Target, an aspartate aminotransferase family protein from Actinomycetota (possibly just one domain): MEQTLAVAAGAEEAIGRLDYVEMVRPRQLSVVTFRRIGWTPQEYQEWSESLLRAHFAFVTPTRHGEETVARFAIVNPRTTREDIVAILETMA

Starting antibody Fv, with heavy (HC) and light (LC) chains each numbered sequentially: VH: QVQLVESGGGVVQPGRSLRLSCAASGFTFSDYHMHWVRQTPDRGLEWVAIILASGRFQFYADSVKGRFTISRDNYKNTLYLQMNSLRAEDTAVYFCARLNIHRKNEPYENYWGQGTLVTVSS VL: DIQMTQSPSTLSASVGDRVTITCRASQSVTDFLAWYQQKPGKAPKLLIYKASNLYTGVPSRFSGSGSGTEFTLTISGLQPDDFVTYYCLQYNRPYTFGQGTKVEIK

Predicted complex (target, then binder):
Amino acid sequence: MEQTLAVAAGAEEAIGRLDYVEMVRPRQLSVVTFRRIGWTPQEYQEWSESLLRAHFAFVTPTRHGEETVARFAIVNPRTTREDIVAILETMA
Amino acid sequence: QVQLVESGGGVVQPGRSLRLSCAASGFTFSDYHMHWVRQTPDRGLEWVAIILASGRFQFYADSVKGRFTISRDNYKNTLYLQMNSLRAEDTAVYFCARLNIHRKNEPYENYWGQGTLVTVSS
Amino acid sequence: DIQMTQSPSTLSASVGDRVTITCRASQSVTDFLAWYQQKPGKAPKLLIYKASNLYTGVPSRFSGSGSGTEFTLTISGLQPDDFVTYYCLQYNRPYTFGQGTKVEIK
């Protein structure tokens, strides 16, 4: 549990360094809600499908009000910072 | 000092294959996405492909999708482009590049190699 | 792929002139649009990023504007070194260069 919180904090930090993603709200424990700037729901859908083919099930599109956004739910202790960085890189 | 050096260019017949290499030095290669970009006098610059820092994900221009494969060896600090089913329109100077434009602050400095010429002719 | 249409292909001007170069995207690229300068035999150099941000070391006579699908590069007071080729680059999805604009001395 402490390791999943550390990975989630690292995800928040990584998002802060990138110009194409931003936090939607402050991190809530191991849940990181963020957006890819300018993406439509279709773009999230296509991206999500490519990630499922690559076996990254811990990240999903979700809703924040009327907007489609992205969410890391880091509950698996085997999820690494490298996994997070790789996913963020696919959204560039 | 950042250095990118392409090699493997040459003259080949249509339908044949060629593999380009790019040797990188002067930076932590595994931290950066890497690109291939090609250039001709009549079409100018054309982006070809990107491979992400980890090597797990790649993206291609529509014009080369299915024929070209970008890869990297992060241990050897080397970027590759495997070009299959070459066509006359693939004739160009091919550049290895570190672009890394997506950043919260100002982009890191872009670096380009000297280029290697690929000529596809019968 | 997002298509980038750059105009004009060639532009004739004199030292001191103000010129504009445009790029039009086939779909929105938000503000992920860069401008590059390329001198003959040299690698391209980044001038403008995020549509309007001047890269460090680039003279203030260069400026960029636009968002979505239409973008301009403006050079106010052309200098001798500016008579070279310029490219736009969309980097929203994933990357597409415009075909370039050669700025020539009149």

Nothing here is measured in a lab: all structures and outcomes are computed predictions.

## Mutant 1: HC N110D

When you put HC N110D into the binder, predicted affinity falls. The mutation adds a negative charge to CDR-H3, but neither version docks convincingly, so contacts can't explain the drop.

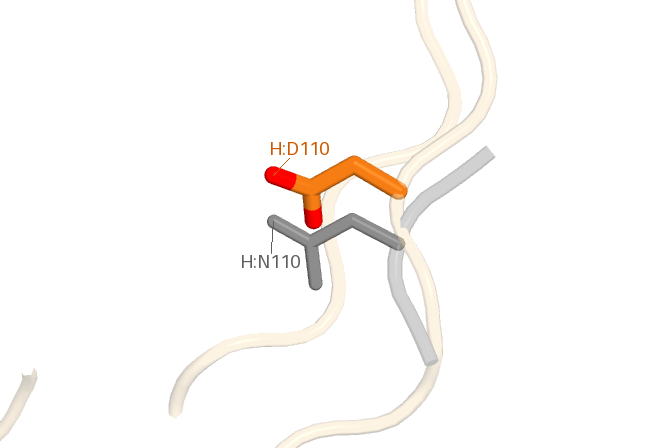
HC N110D, with the old side chain gray, the new one orange, and no target residue (blue in these close-ups) near enough to draw. Throughout, dashed lines are the polar contacts of just the one model drawn; the text counts only contacts that most of the models share.

## Mutant 2: LC F32I

With LC F32I present, the modelled hold on the target loosens. An aromatic ring in CDR-L1 becomes a smaller, branched side chain, with no reliable binding mode before or after.

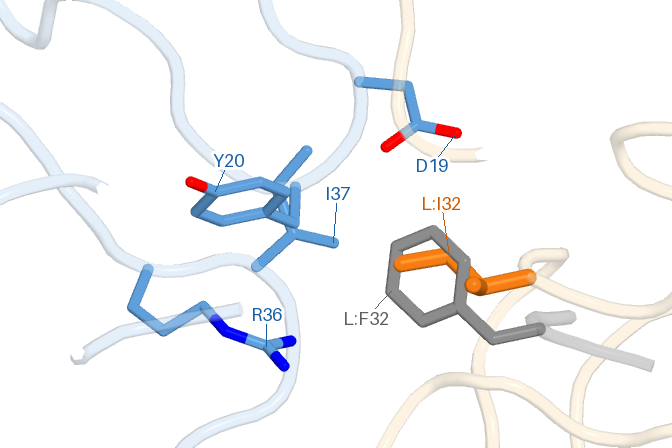
LC F32I with target Asp19, Tyr20, Arg36 and Ile37.

## Mutant 3: LC K50N

LC K50N yields a binder predicted to be looser. CDR-L2 gives up a positive charge, but the placement is too uncertain to identify a partner.

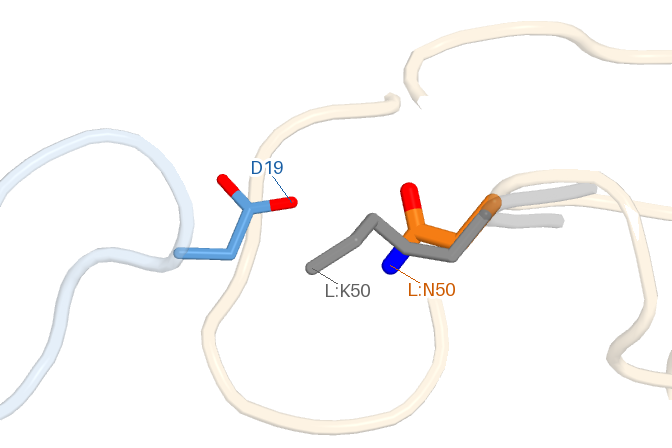
LC K50N with target Asp19.

## Mutant 4: HC F59P

With HC F59P, computed binding comes out weaker than for the starting design. Proline removes an aromatic ring and constrains the CDR-H2 backbone. Either might matter, though docking remains unresolved.

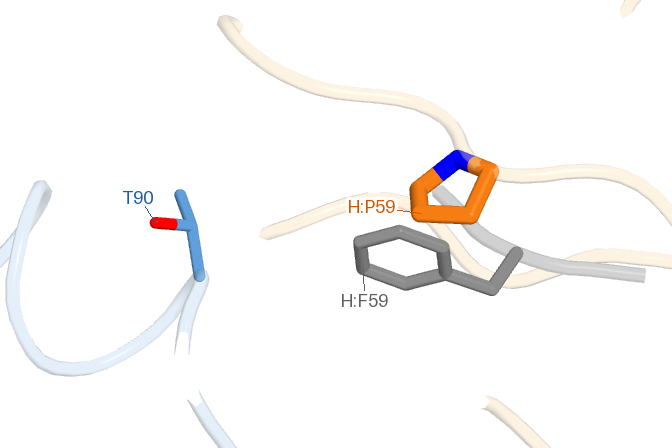
HC F59P with target Thr90.

## Mutant 5: LC T30N

LC T30N shifts predicted binding favorably, making this the current lead. The complex now has a credible arrangement, in which LC Asn30 in CDR-L1 hydrogen bonds to the backbone of target Ile37. Asparagine's amide reaches farther than threonine's hydroxyl, which may help it engage this loop.

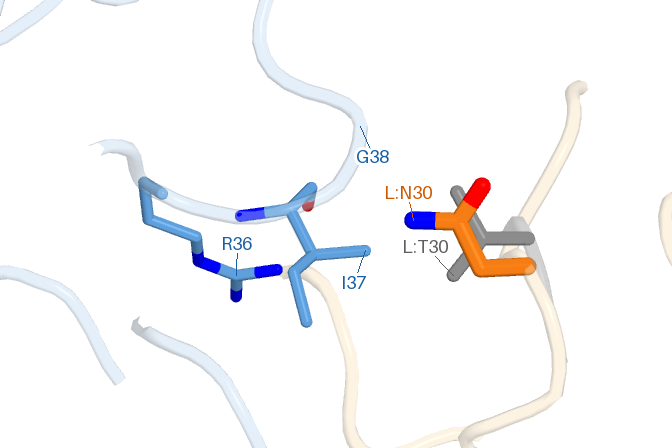
LC T30N with target Arg36, Ile37 and Gly38.

## Mutant 6: LC R93W

Mutate the current lead with LC R93W and predicted binding is greatly diminished. LC Arg93 in CDR-L3 lies against target Glu43 and forms a salt bridge with it. Tryptophan can't replace that charge pair, and the mutant has no dependable docking, so this lead may rely on the bridge.

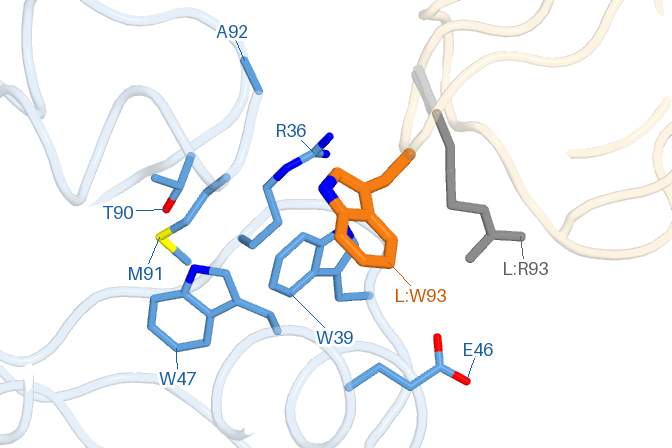
LC R93W with target Arg36, Trp39, Glu46, Trp47, Thr90, Met91 and Ala92.

## Mutant 7: HC H33N

When you put in HC H33N, expected affinity holds about steady. HC His33 in CDR-H1 rests against target Glu89, which the smaller asparagine only grazes, while LC Lys50 gains contact with target Asp19. The histidine ring seems dispensable, but the current lead stays.

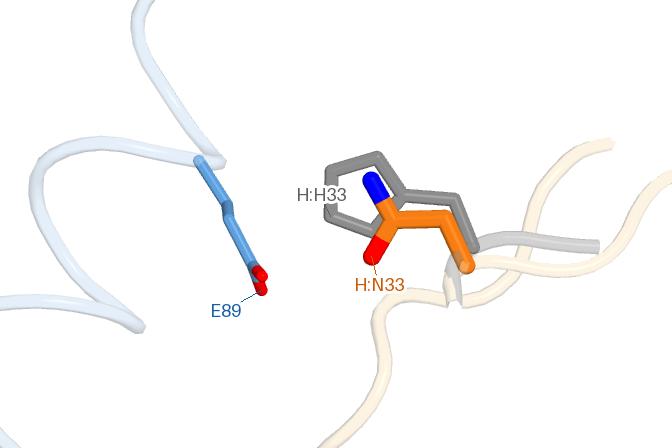
HC H33N with target Glu89.

## Mutant 8: HC H33I, HC L52I and LC R93W

With HC H33I, HC L52I and LC R93W together, the predicted hold tightens greatly, and all three go into the current lead.

HC Ile33 meets target Glu89 as histidine does. In CDR-H2, HC Leu52 touches only that glutamate, whereas HC Ile52 also reaches target Phe56, Ala86 and Thr90. LC Trp93 trades the salt bridge to target Glu43 for packing against target Trp39, Trp47 and Met91, hydrophobic partners that suit an indole.

Elsewhere, the HC Ala53 backbone gains a hydrogen bond to target Glu89, and HC Phe57 meets target Ser50. HC His102 swaps its earlier contacts with target Asp19 for a backbone-to-backbone hydrogen bond, and LC Phe32 leaves that aspartate.

No single mutation can take the credit. Since LC R93W alone is strongly unfavorable, the tryptophan apparently needs one or both HC changes.

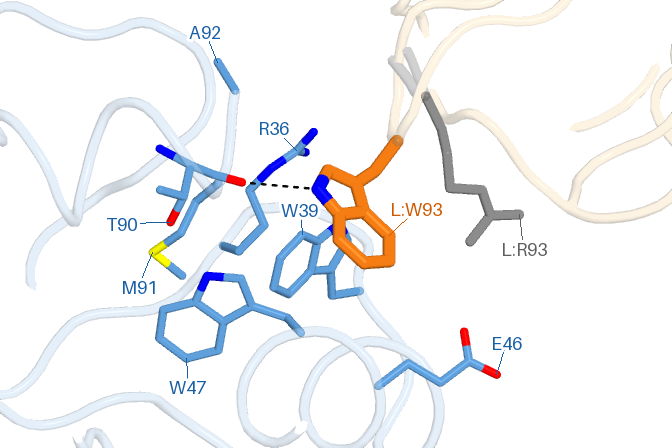
LC R93W with target Arg36, Trp39, Glu46, Trp47, Thr90, Met91 and Ala92.

## Mutant 9: LC F32H

LC F32H yields a far looser binder in the prediction. LC Phe32 packs against target Tyr20, and with the more polar histidine the complex no longer settles convincingly. Isoleucine also loses ground here, so the position seems to want both a ring and a nonpolar surface.

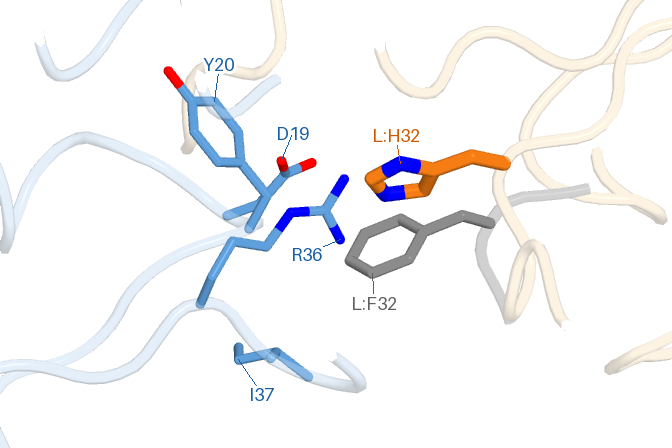
LC F32H with target Asp19, Tyr20, Arg36 and Ile37.

## Mutant 10: LC P94R

With LC P94R, modelled binding comes out much stronger, and the mutation joins the current lead. Neither proline nor arginine at this CDR-L3 position touches the target consistently, and the only new contact is LC Asn30 against target Gly38. That hardly explains so large a gain. Removing proline may free the loop beside LC Trp93, but this is a guess.

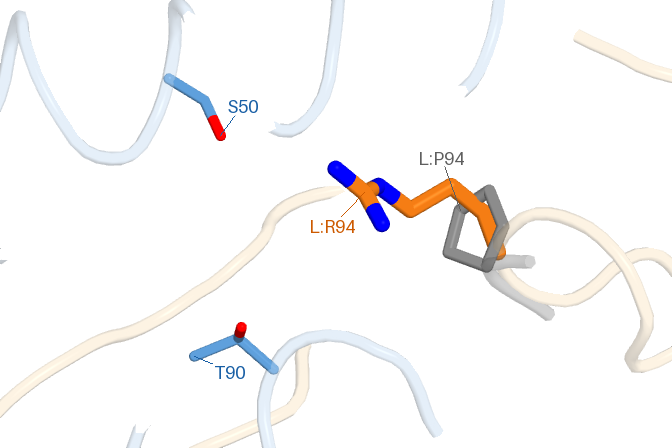
LC P94R with target Ser50 and Thr90.

## Mutant 11: HC D31S, HC F57G and LC Y91S

HC D31S, HC F57G and LC Y91S together leave predicted binding about where it is, so none is kept. HC Ser31, like the aspartate, just skims target Glu89. HC Phe57 covers target Ser50, Leu51, Ala54, Phe56 and Thr90, while glycine merely brushes target Phe56. LC Ser91 makes a backbone hydrogen bond to target Arg36, which the tyrosine hardly reaches, and LC Asn30 loses target Gly38.

The new bond may offset the lost packing, or the ring may matter less than its contacts suggest.

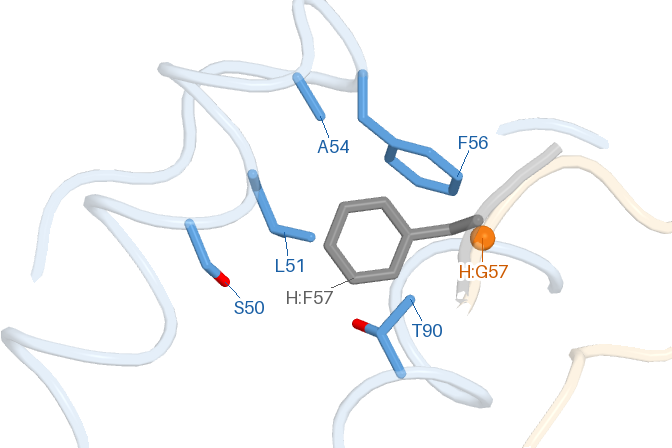
HC F57G with target Ser50, Leu51, Ala54, Phe56 and Thr90.

## Mutant 12: HC I52L

Revert with HC I52L and computed binding is sharply diminished. Leucine touches the same target residues as isoleucine: Phe56, Ala86, Glu89 and Thr90. However, two backbone hydrogen bonds disappear, from HC Ala53 to target Glu89 and from HC His102 to target Asp19.

This isolates the value of HC Ile52 in the current lead. Its branch sits closer to the backbone than leucine's, which plausibly seats CDR-H2 so that those bonds can form.

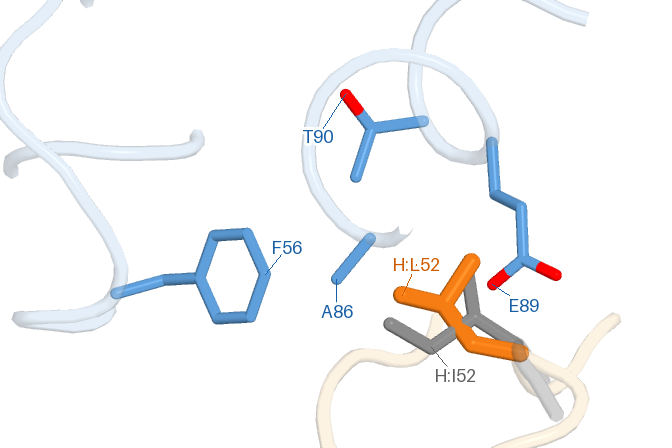
HC I52L with target Phe56, Ala86, Glu89 and Thr90.

## Mutant 13: HC K104F

When you put in HC K104F, predicted affinity holds, and the current lead is unchanged. Both side chains lie along target Arg17, Leu18 and Asp19, and both versions bond backbone to backbone with target Arg17. HC Tyr108 gains a hydrogen bond to target Asp19, while HC Phe59 loses target Thr90. This CDR-H3 position seems to depend more on backbone pairing and bulk than on charge.

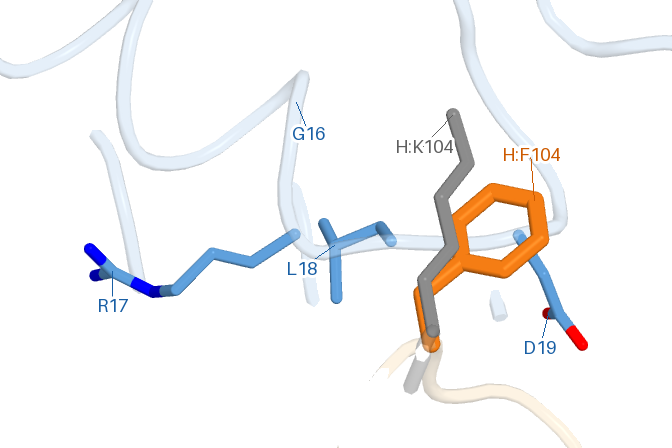
HC K104F with target Gly16, Arg17, Leu18 and Asp19.

## Mutant 14: LC N92F

With LC N92F present, the expected hold loosens. LC Asn92 hydrogen bonds to target Arg36 and Trp39 through its backbone, and to target Arg36 through its side chain too. Phenylalanine keeps only the backbone bond to the arginine and leans on target Gly38 and Trp39.

The neighbors shift as well: LC Asn30 loses target Gly38, LC Phe32 trades target Ile37 for Asp19, and LC Trp93 trades target Glu43 for Met91. HC His102 gains a hydrogen bond to target Asp19. The added contacts apparently don't repay the lost polar network.

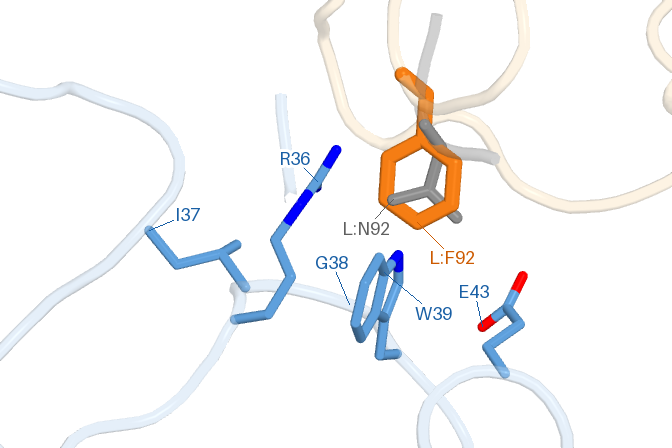
LC N92F with target Arg36, Ile37, Gly38, Trp39 and Glu43.

## Mutant 15: HC R56I, HC H102G and LC W93N

HC R56I, HC H102G and LC W93N yield a binder modelled as looser. HC Ile56 still meets target Phe56 but lacks arginine's salt bridge to target Asp83. HC Gly102 keeps the backbone bond to target Asp19 but loses histidine's packing on target Tyr20 and Ala92. LC Asn93 touches and hydrogen bonds to target Glu43 alone, whereas tryptophan spans target Trp39, Glu43, Glu46 and Trp47. Any of these losses could contribute.

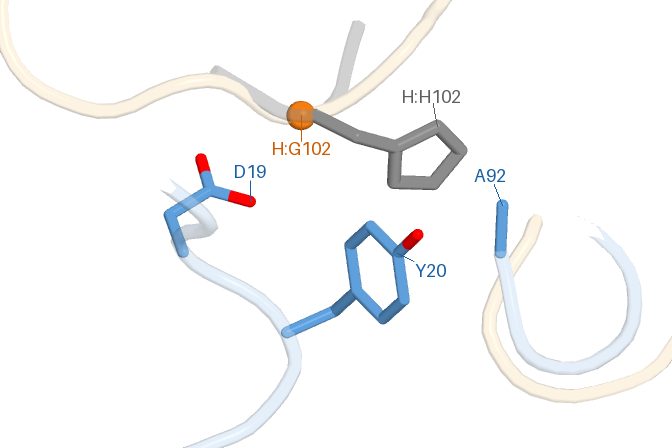
HC H102G with target Asp19, Tyr20 and Ala92.

## Mutant 16: HC I33H, HC F57Y and LC W93R

With HC I33H, HC F57Y and LC W93R, predicted binding comes out far weaker than for the current lead. HC His33 still meets target Glu89. HC Tyr57 keeps most of phenylalanine's packing and adds hydrogen bonds to the side chain and backbone of target Ser50. LC Arg93 forms a salt bridge with target Glu46 but gives up the indole's broad packing.

HC His102 gains a hydrogen bond to target Asp19, but HC Ile52 loses target Phe56, and the bonds from HC Ala53 to target Glu89 and LC Gln27 to target Glu43 vanish. The new polar contacts seem not to compensate, though the blame can't be assigned to one mutation.

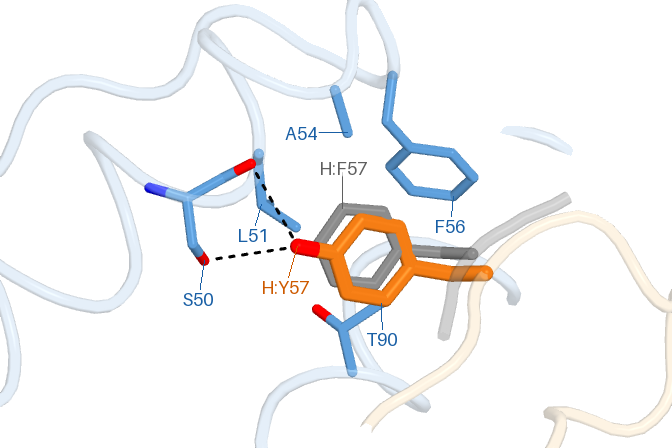
HC F57Y with target Ser50, Leu51, Ala54, Phe56 and Thr90.

## What this target wants

The best design is mutant 10, carrying HC H33I and L52I with LC T30N, R93W and P94R. It docks confidently and is predicted to bind far better than the start.

Its sequence: VH: QVQLVESGGGVVQPGRSLRLSCAASGFTFSDYIMHWVRQTPDRGLEWVAIIIASGRFQFYADSVKGRFTISRDNYKNTLYLQMNSLRAEDTAVYFCARLNIHRKNEPYENYWGQGTLVTVSS VL: DIQMTQSPSTLSASVGDRVTITCRASQSVNDFLAWYQQKPGKAPKLLIYKASNLYTGVPSRFSGSGSGTEFTLTISGLQPDDFVTYYCLQYNWRYTFGQGTKVEIK

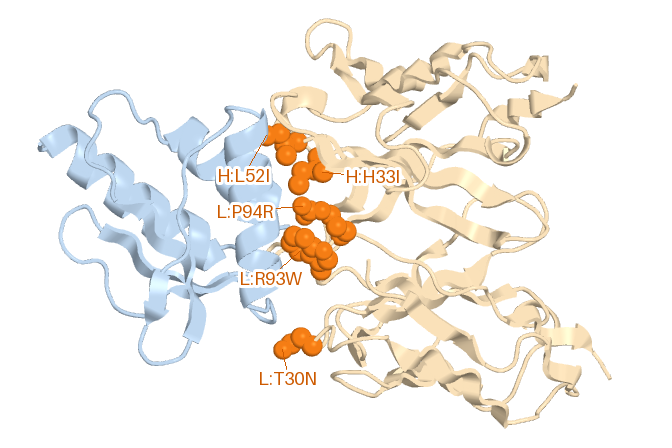
The final complex, with the target pale blue, the binder pale orange and the side chains that differ from the start as orange spheres.

Against the target surface formed by Phe56, Ala86, Glu89 and Thr90, the predictions favor isoleucine at HC 52, with the HC Ala53 backbone bonded to the glutamate. HC Ile33, Phe57 and Phe59 add packing, and HC Arg56 pairs with target Asp83, though none is shown individually to be essential.

At the target loop from Arg17 to Tyr20, the favored design pairs backbones through HC His102 and Lys104, the latter tolerating phenylalanine. It also sets LC Lys50 against target Asp19 and a nonpolar ring, LC Phe32, against target Tyr20.

Along target Arg36 to Trp39, the predictions favor small amides at LC 30 and 92. Beside target Trp39 and Trp47 they favor tryptophan at LC 93, but only with the accompanying HC changes. They also strongly prefer arginine to proline at LC 94, for reasons the contacts don't reveal.

By the same predictions, avoid leucine at HC 52, isoleucine or histidine at LC 32, and phenylalanine at LC 92. HC Asp110, HC Pro59 and LC Asn50 also fare worse, though they are tried only in the uncertainly docked starting design.